Antibody variants against a Bacillales SnoaL-like domain-containing protein

The site on this SnoaL-like domain-containing protein from Bacillales posed a problem of mixed chemistry. Leucines and phenylalanines lay among aspartates, histidines, glutamines and accessible backbone groups, so an antibody had to cover hydrophobic surface without leaving polar atoms buried and unpaired. All structures and binding effects here were computed and would need confirming by experiment.

Target sequence: MSRSNQATPVLNPQDMNAAFAAAFNSGQIANLLALYEPDAVLMDHAGNEMRGTEAIRKALEQLLQIKGTMISTNVYCVLQGDLALLRAHFVIDTTAPDGSTTQLVGHTSEIVRKQLDGSWLYVIDHPFGADLLHHAG

Starting antibody Fv: VH: QVQLVQSGAEVKKPGASVKVSCKAFGYISEGDVIHWVRQAPGQGLEWVGWITIYTGDPRYAQKFQGRVTMTRDTSISTAYMELSRLRSDDTAVYYCARNFFFFGIGFDSWGQGTMVTVSS VL: DIQMTQSPSSVSASVGDRVTIACQASQYISDNLNWYQQRPGKAPQLLIYKADTLQSGVPSRFSGSGSGTDFTLTINSLQPEDFATYYCQQEIFFIGTFGGGTKLEIK

Predicted structure:
Amino acid sequence: MSRSNQATPVLNPQDMNAAFAAAFNSGQIANLLALYEPDAVLMDHAGNEMRGTEAIRKALEQLLQIKGTMISTNVYCVLQGDLALLRAHFVIDTTAPDGSTTQLVGHTSEIVRKQLDGSWLYVIDHPFGADLLHHAG
Amino acid sequence: QVQLVQSGAEVKKPGASVKVSCKAFGYISEGDVIHWVRQAPGQGLEWVGWITIYTGDPRYAQKFQGRVTMTRDTSISTAYMELSRLRSDDTAVYYCARNFFFFGIGFDSWGQGTMVTVSS
Amino acid sequence: DIQMTQSPSSVSASVGDRVTIACQASQYISDNLNWYQQRPGKAPQLLIYKADTLQSGVPSRFSGSGSGTDFTLTINSLQPEDFATYYCQQEIFFIGTFGGGTKLEIK
Repeated sequence: MSRSNQATPVLNPQDMNAAFAAAFNSGQIANLLALYEPDAVLMDHAGNEMRGTEAIRKALEQLLQIKGTMISTNVYCVLQGDLALLRAHFVIDTTAPDGSTTQLVGHTSEIVRKQLDGSWLYVIDHPFGADLLHHAG
Repeated sequence: QVQLVQSGAEVKKPGASVKVSCKAFGYISEGDVIHWVRQAPGQGLEWVGWITIYTGDPRYAQKFQGRVTMTRDTSISTAYMELSRLRSDDTAVYYCARNFFFFGIGFDSWGQGTMVTVSS
Repeated sequence: DIQMTQSPSSVSASVGDRVTIACQASQYISDNLNWYQQRPGKAPQLLIYKADTLQSGVPSRFSGSGSGTDFTLTINSLQPEDFATYYCQQEIFFIGTFGGGTKLEIK
């Protein structure tokens, strides 16, 4: 059996967040999961860790329930050996069932690692890691 | 932890409008969402709608479409809900509550509630 | 859109009892189900999110289970402070549809 259902590997770390957006837009959970190491960590807004494939799958299945189109623009990529620090800005243009629209946005930080085959995978993914925090009150 | 503080109780006549405020204290981000939920005396919780303080348009439950307006003032981290053409069956405690737009965390902070009484 | 049905509408129980409260969604919601406790005269408080994850500070006698359309809140060894009204809520696309509530009363 060929591996025809495997996602296209990402060969340059600066392309990882655009690849995430393409995977989100495909609607296919397998394409999103293919971007993560088996022991990777996905962070939520509150700082809770979703560690490993099954926890990440549950979180990404919830993300895929958002009906919309994601665009992710990488801001910088800092390479150090087989690791890279990424920062991106993503926008999801979402349409509610009543036809109304809104934008959901995040400012990310990620660590990606080069694999033995030359591809890159997320090790740490914080979709809100560089969000501006406002101290209210 | 985010704390939500609401404006005080209101007594209104039928046909009037009411505007309830919900001020956020603590650290908040562009993805924080403020929901409005009401509870008539002796009844369950009824979702009214949501708005983000910083980034989004509001969304309303169909029952309230055309009578509710949700706004915000980002400079004071405050969300507002205005309900117009009040009827006696709008008498309820109105709560604001926070969640985040990703990764469902429930409504993890609630305001203390604002009693709105509509009587002649 | 999605309707949430809780059962029973009320239950009488004694301190120390085990109580189970059911919640059913009208369509598949995966694990996007939250539980809240509301004591008389107070705002609701989050107990459980994502069907089975306890909110910080919630005693371990509370547990949640279920996936898809059928969900359960279980309270082991009821305490006096547990006599309250409990609500389930589905959370898809930030639409917060609540169940009708279950009032837990002292027998």

Numbering runs sequentially along each chain rather than by an antibody scheme. Binder residues are marked heavy or light, and each candidate was made from the current lead and compared with it.

1. Under heavy G56T and F103N together, interaction with the target was predicted to be disfavoured. In the starting design, heavy Gly56 in CDR-H2 had no lasting contact, while heavy Phe103 in CDR-H3 lay against target Leu42, Asp44, Ala59 and Phe128. The candidate could not be placed reliably. A small amide probably replaced the ring poorly on this largely hydrophobic patch, though neither mutation was tested alone. The start remained the current lead.

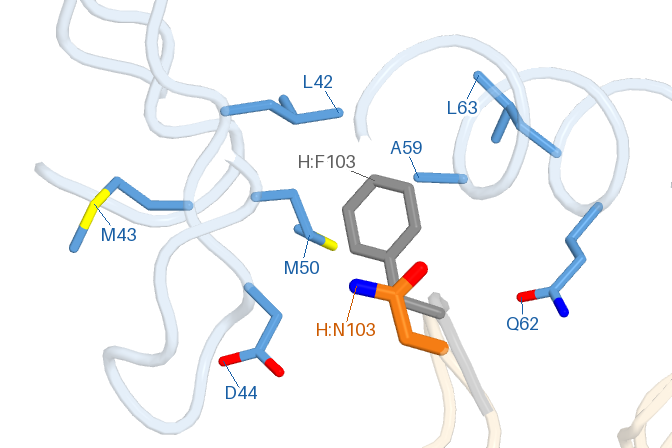
Heavy F103N is shown with the old side chain in gray, the new one in orange and target residues in blue, including Leu42, Asp44, Met50 and Ala59. Throughout, dashed lines are the polar contacts of just the one model drawn; the text counts only contacts that most of the models share.

2. For predicted binding, heavy E30S with G104F was beneficial. In CDR-H1, heavy Glu30 had only grazed target Val105, His107, Leu132 and His134, whereas serine hydrogen-bonded to the Val105 backbone and to target Asp131. In CDR-H3, phenylalanine reached target Gln62, where glycine had made no steady contact. Elsewhere, heavy Tyr54, Thr55 and Ile105 gained packing, while the light chain lost a salt bridge to target Lys58 and a hydrogen bond to Gln62. Replacing an acid near target Asp131 with a short hydroxyl plausibly helped, but the credit could not be divided. Both mutations were carried forward.

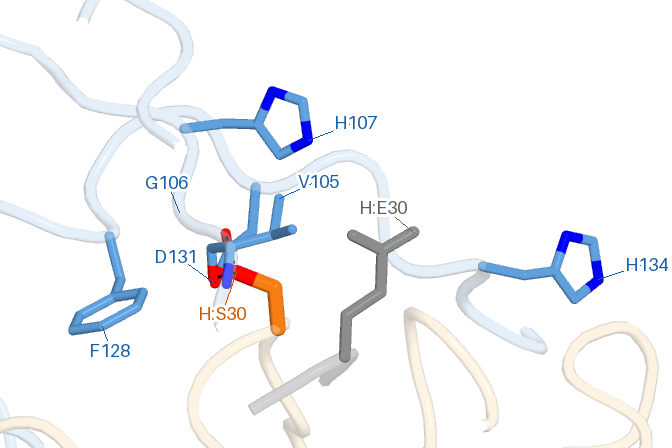
Heavy E30S is shown beside target Val105, His107, Asp131 and His134.

3. Under heavy S30M and D57Q, computed affinity moved sharply downward. Heavy Ser30 had bonded to target Val105 and Asp131, and heavy Asp57 in CDR-H2 had rested on target Thr102 while bonding to the Gln103 backbone. No dependable pose emerged. Methionine lacks the hydroxyl, and glutamine changes both reach and charge, so either could have disrupted these bonds. Neither was kept.

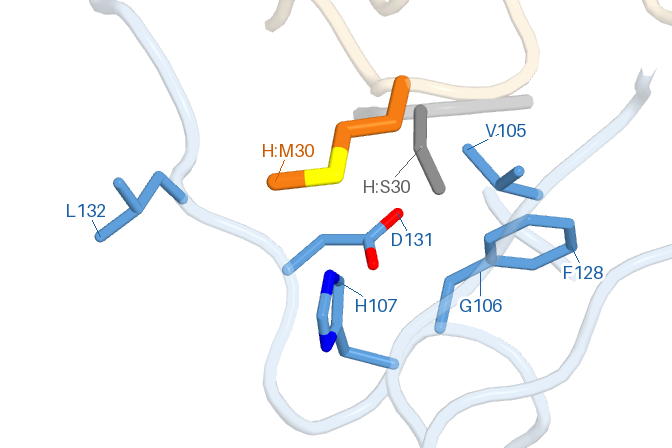
Heavy S30M is shown with target Val105, His107, Asp131 and Leu132.

4. Modelled binding with heavy F102A worsened greatly. This CDR-H3 ring had nestled among target Leu63, Phe90, Pro127 and Phe128, and the alanine candidate found no convincing position. A methyl group was probably far too small to fill that hydrophobic pocket. The current lead stood.

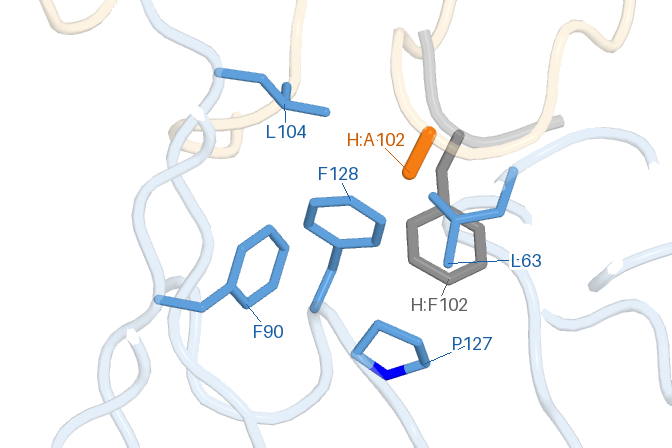
Heavy F102A is shown among target Leu63, Phe90, Pro127 and Phe128.

5. The next mutation modelled was heavy S30R, and it appeared to impair binding severely. It removed the hydroxyl that had served target Val105 and Asp131, and left no trustworthy pose. Although arginine might be expected to pair with an aspartate, the result suggested that fit mattered more here than opposite charge. Serine stayed.

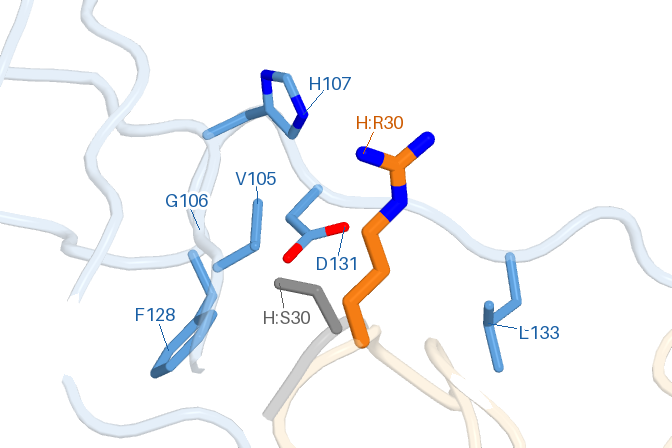
Heavy S30R is shown near target Val105, Phe128 and Asp131.

6. With heavy G31L and F104A, the computed interaction was strongly disfavoured. Heavy Gly31 in CDR-H1 had just brushed target Val105 and Phe128, and heavy Phe104 had leaned on target Gln62. The new contacts could not be established. Leucine may have crowded a close approach or strained the loop, although the loss of the ring could also have contributed. Both mutations were dropped.

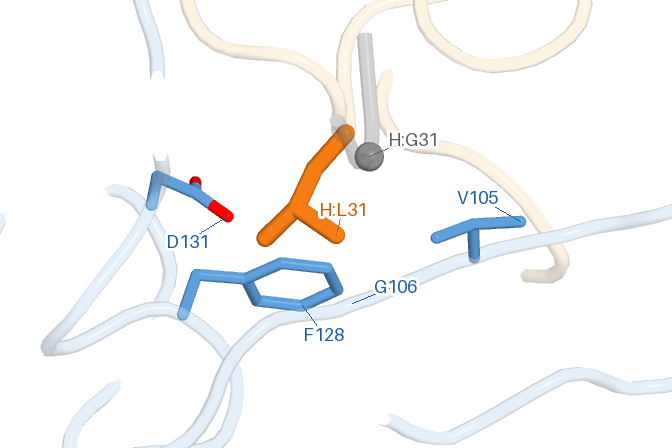
Heavy G31L is overlaid on the earlier design's pose, with target Val105, Gly106, Phe128 and Asp131.

7. Heavy V33L was predicted to benefit binding. Valine at this CDR-H1 position had made no consistent contact, and leucine only just reached target Leu104. Packing also appeared between heavy Ser30 and target Val105, and between light Phe94 and target Ile66. With so little direct contact, the longer side chain may have acted by settling the neighbouring loops. This candidate became the current lead.

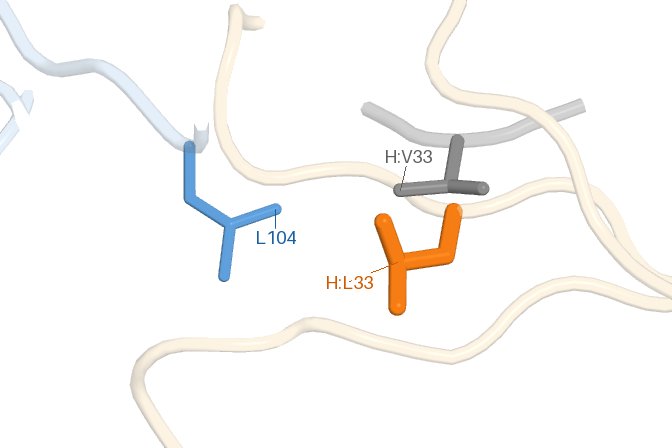
Heavy V33L is shown with target Leu104.

8. Under heavy F102Y, expected affinity moved upward. Tyrosine kept the phenylalanine's contacts with target Leu63, Phe90, Pro127 and Phe128 but not Leu60, and heavy Arg59 lost a hydrogen bond to target Thr94. The ring evidently still suited the pocket, but no partner appeared for its hydroxyl, and the contacts did not explain the gain. The mutation was carried forward.

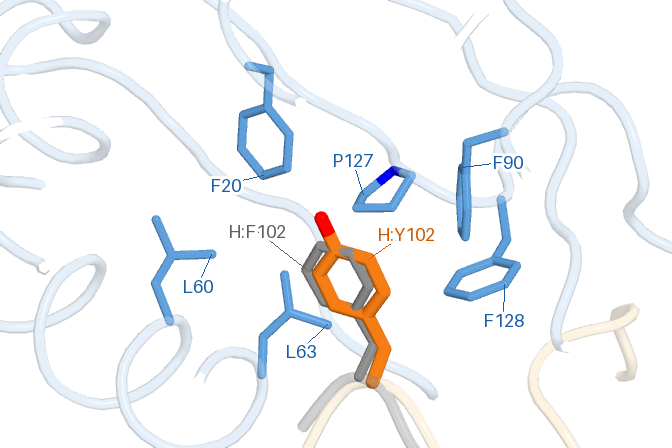
Heavy F102Y is shown among target Phe20, Leu60, Leu63, Phe90, Pro127 and Phe128.

9. Predicted binding with heavy I28D and I105S became much worse. Heavy Ile28 in CDR-H1 had shared a main-chain hydrogen bond with target Leu133, and heavy Ile105 in CDR-H3 had sat against target His45. The candidate had no reliable placement. Aspartate could in principle keep a backbone bond, so repulsion from target Asp131 or the loss of hydrophobic bulk at either position seemed likelier causes. Both isoleucines stayed.

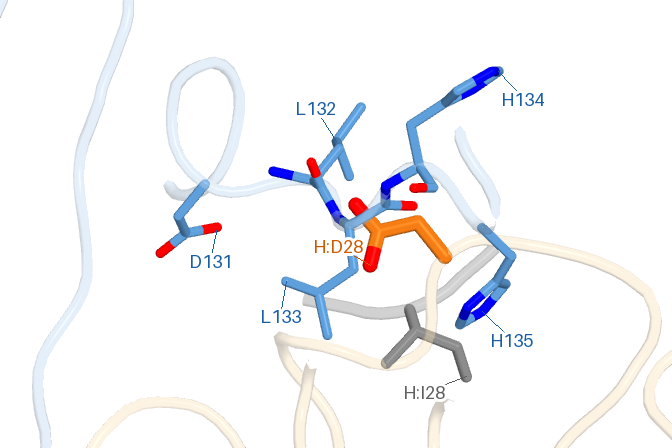
Heavy I28D is overlaid on the earlier design's pose, beside target Asp131, Leu132, Leu133 and His134.

10. When light F93D was modelled, it appeared to leave binding essentially unaffected. This CDR-L3 position exchanged packing against target Lys67 and Pro97 for a salt bridge with Lys67. Hydrogen bonds also formed from heavy Arg59 to target Thr94 and from the heavy Phe103 backbone to target Gln62. The polar gains may have roughly offset the lost ring, and the current lead was unchanged.

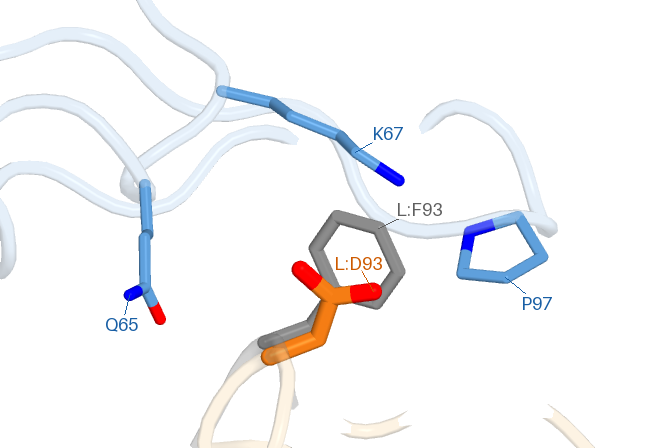
Light F93D is shown with target Gln65, Lys67 and Pro97.

11. Under heavy Y102L, interaction with the target was predicted to be heavily disfavoured. Leucine still met target Leu63, Pro127 and Phe128 but lost Phe90, and a new contact between heavy Phe25 and target Gly137 did not compensate. Taken with the alanine and phenylalanine results, this implied that the pocket needed the reach and flat face of an aromatic ring. Tyrosine was retained.

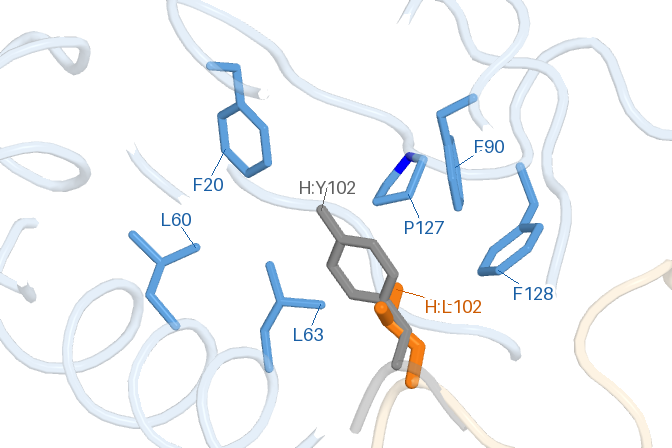
Heavy Y102L is shown among target Leu63, Phe90, Pro127 and Phe128.

12. For computed binding, heavy G31D was very harmful. Glycine had made only glancing contact with target Phe128, and the aspartate candidate gave no credible pose. Charge repulsion from target Asp131 was possible, but lack of room or a need for glycine's backbone flexibility would also fit the earlier leucine candidate. Glycine stayed.

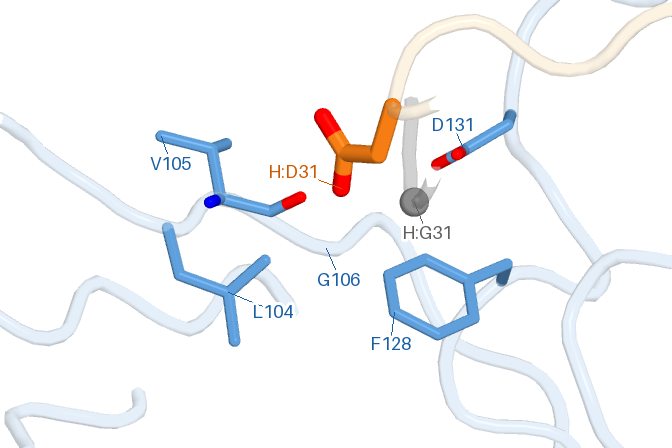
Heavy G31D is shown near target Val105, Gly106, Phe128 and Asp131.

13. Under heavy I105L, modelled affinity moved downward. Isoleucine had packed against target His45, which leucine merely skimmed. Heavy Ser29 also lost contact with target Phe128 and Asp131, and light Asn32 lost its hydrogen bond to target Gln65, although heavy Ser30 and light Phe93 gained contacts. Since the two side chains are isomers, the position of the branch probably mattered. The mutation was not kept.

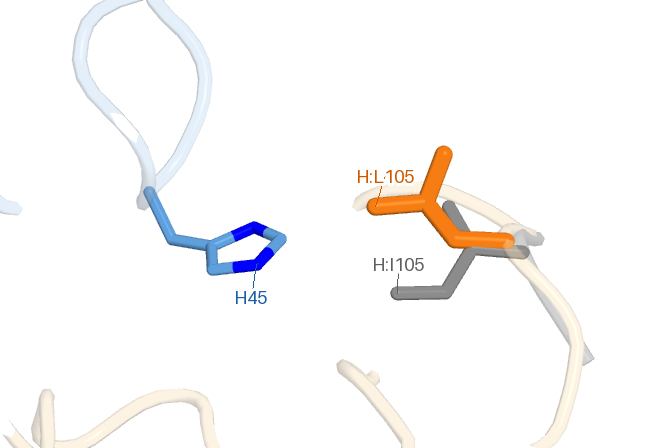
Heavy I105L is shown beside target His45.

14. Predicted binding with heavy F104S held about level. Serine lay against target Gln62 as phenylalanine had, with no changes elsewhere, so the ring seemed dispensable. This pointed indirectly to heavy E30S in candidate 2 and heavy G31L in candidate 6 as the larger influences, without isolating either. The current lead kept its phenylalanine.

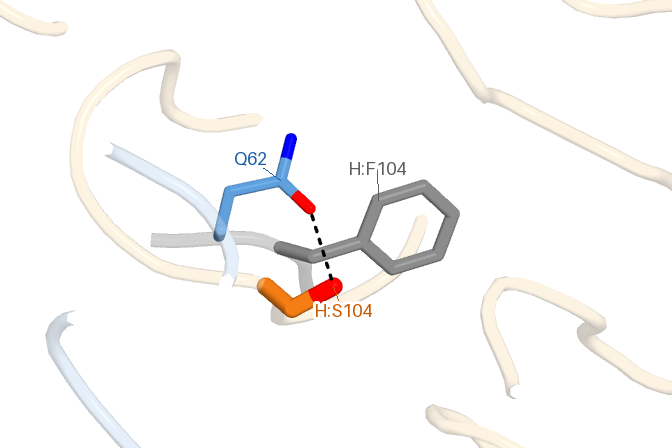
Heavy F104S is shown with target Gln62.

15. Heavy F103I and light F94L were modelled together and appeared to impair binding. Heavy Ile103 kept target Asp44 and Met50 but lost Leu42 and Ala59. In CDR-L3, light Leu94 lost target Ile66 and scarcely reached Leu104. New hydrogen bonds from heavy Ser30, Pro58 and Arg59 did not make up the difference. Both smaller side chains probably covered too little hydrophobic surface, though their effects were not separated. Neither was adopted.

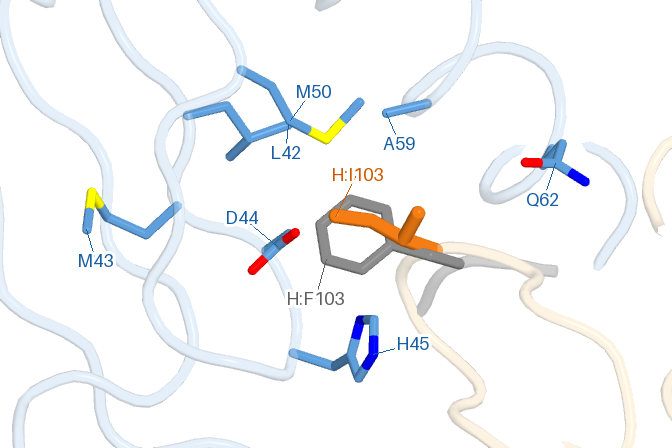
Heavy F103I is shown among target Leu42, Asp44, Met50 and Ala59.

The best design overall was candidate 8, carrying heavy E30S, V33L, F102Y and G104F. Its predicted binding was far better than that of the start, with moderate confidence in the modelled interface.

Final sequence: VH: QVQLVQSGAEVKKPGASVKVSCKAFGYISSGDLIHWVRQAPGQGLEWVGWITIYTGDPRYAQKFQGRVTMTRDTSISTAYMELSRLRSDDTAVYYCARNFFYFFIGFDSWGQGTMVTVSS VL: DIQMTQSPSSVSASVGDRVTIACQASQYISDNLNWYQQRPGKAPQLLIYKADTLQSGVPSRFSGSGSGTDFTLTINSLQPEDFATYYCQQEIFFIGTFGGGTKLEIK

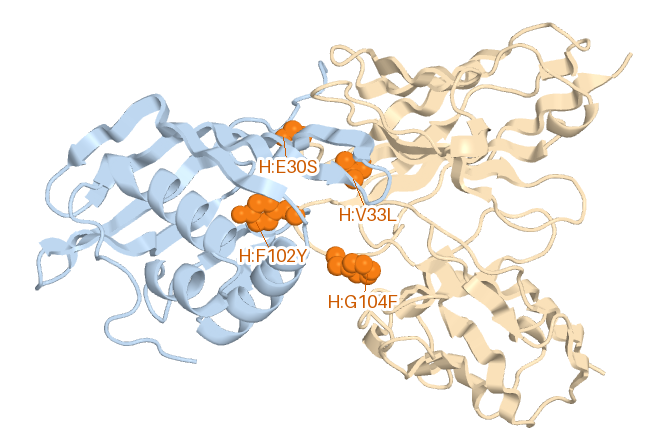
The whole final complex is shown with the target in pale blue, the binder in pale orange and the side chains that differ from the start as orange spheres.

For this target, the predictions favoured an aromatic CDR-H3 core with short polar groups beside it. Heavy position 102 needed a ring against target Leu63, Phe90, Pro127 and Phe128, preferably tyrosine. Heavy Phe100 and Phe101 also met target Phe128 but were never varied. Paired mutations supported keeping heavy Phe103 and light Phe94, and more tentatively heavy Ile28 and Asp57. Isoleucine was preferred to leucine at heavy 105, against target His45. In CDR-H1, the preferences were serine at heavy 30 for bonding to target Val105 and Asp131, glycine at 31 and leucine at 33. Heavy 104 and light 93 each tolerated a polar replacement. The predictions argued against long side chains at heavy 30, added bulk or negative charge at heavy 31, and trading the core rings for smaller aliphatic or polar groups.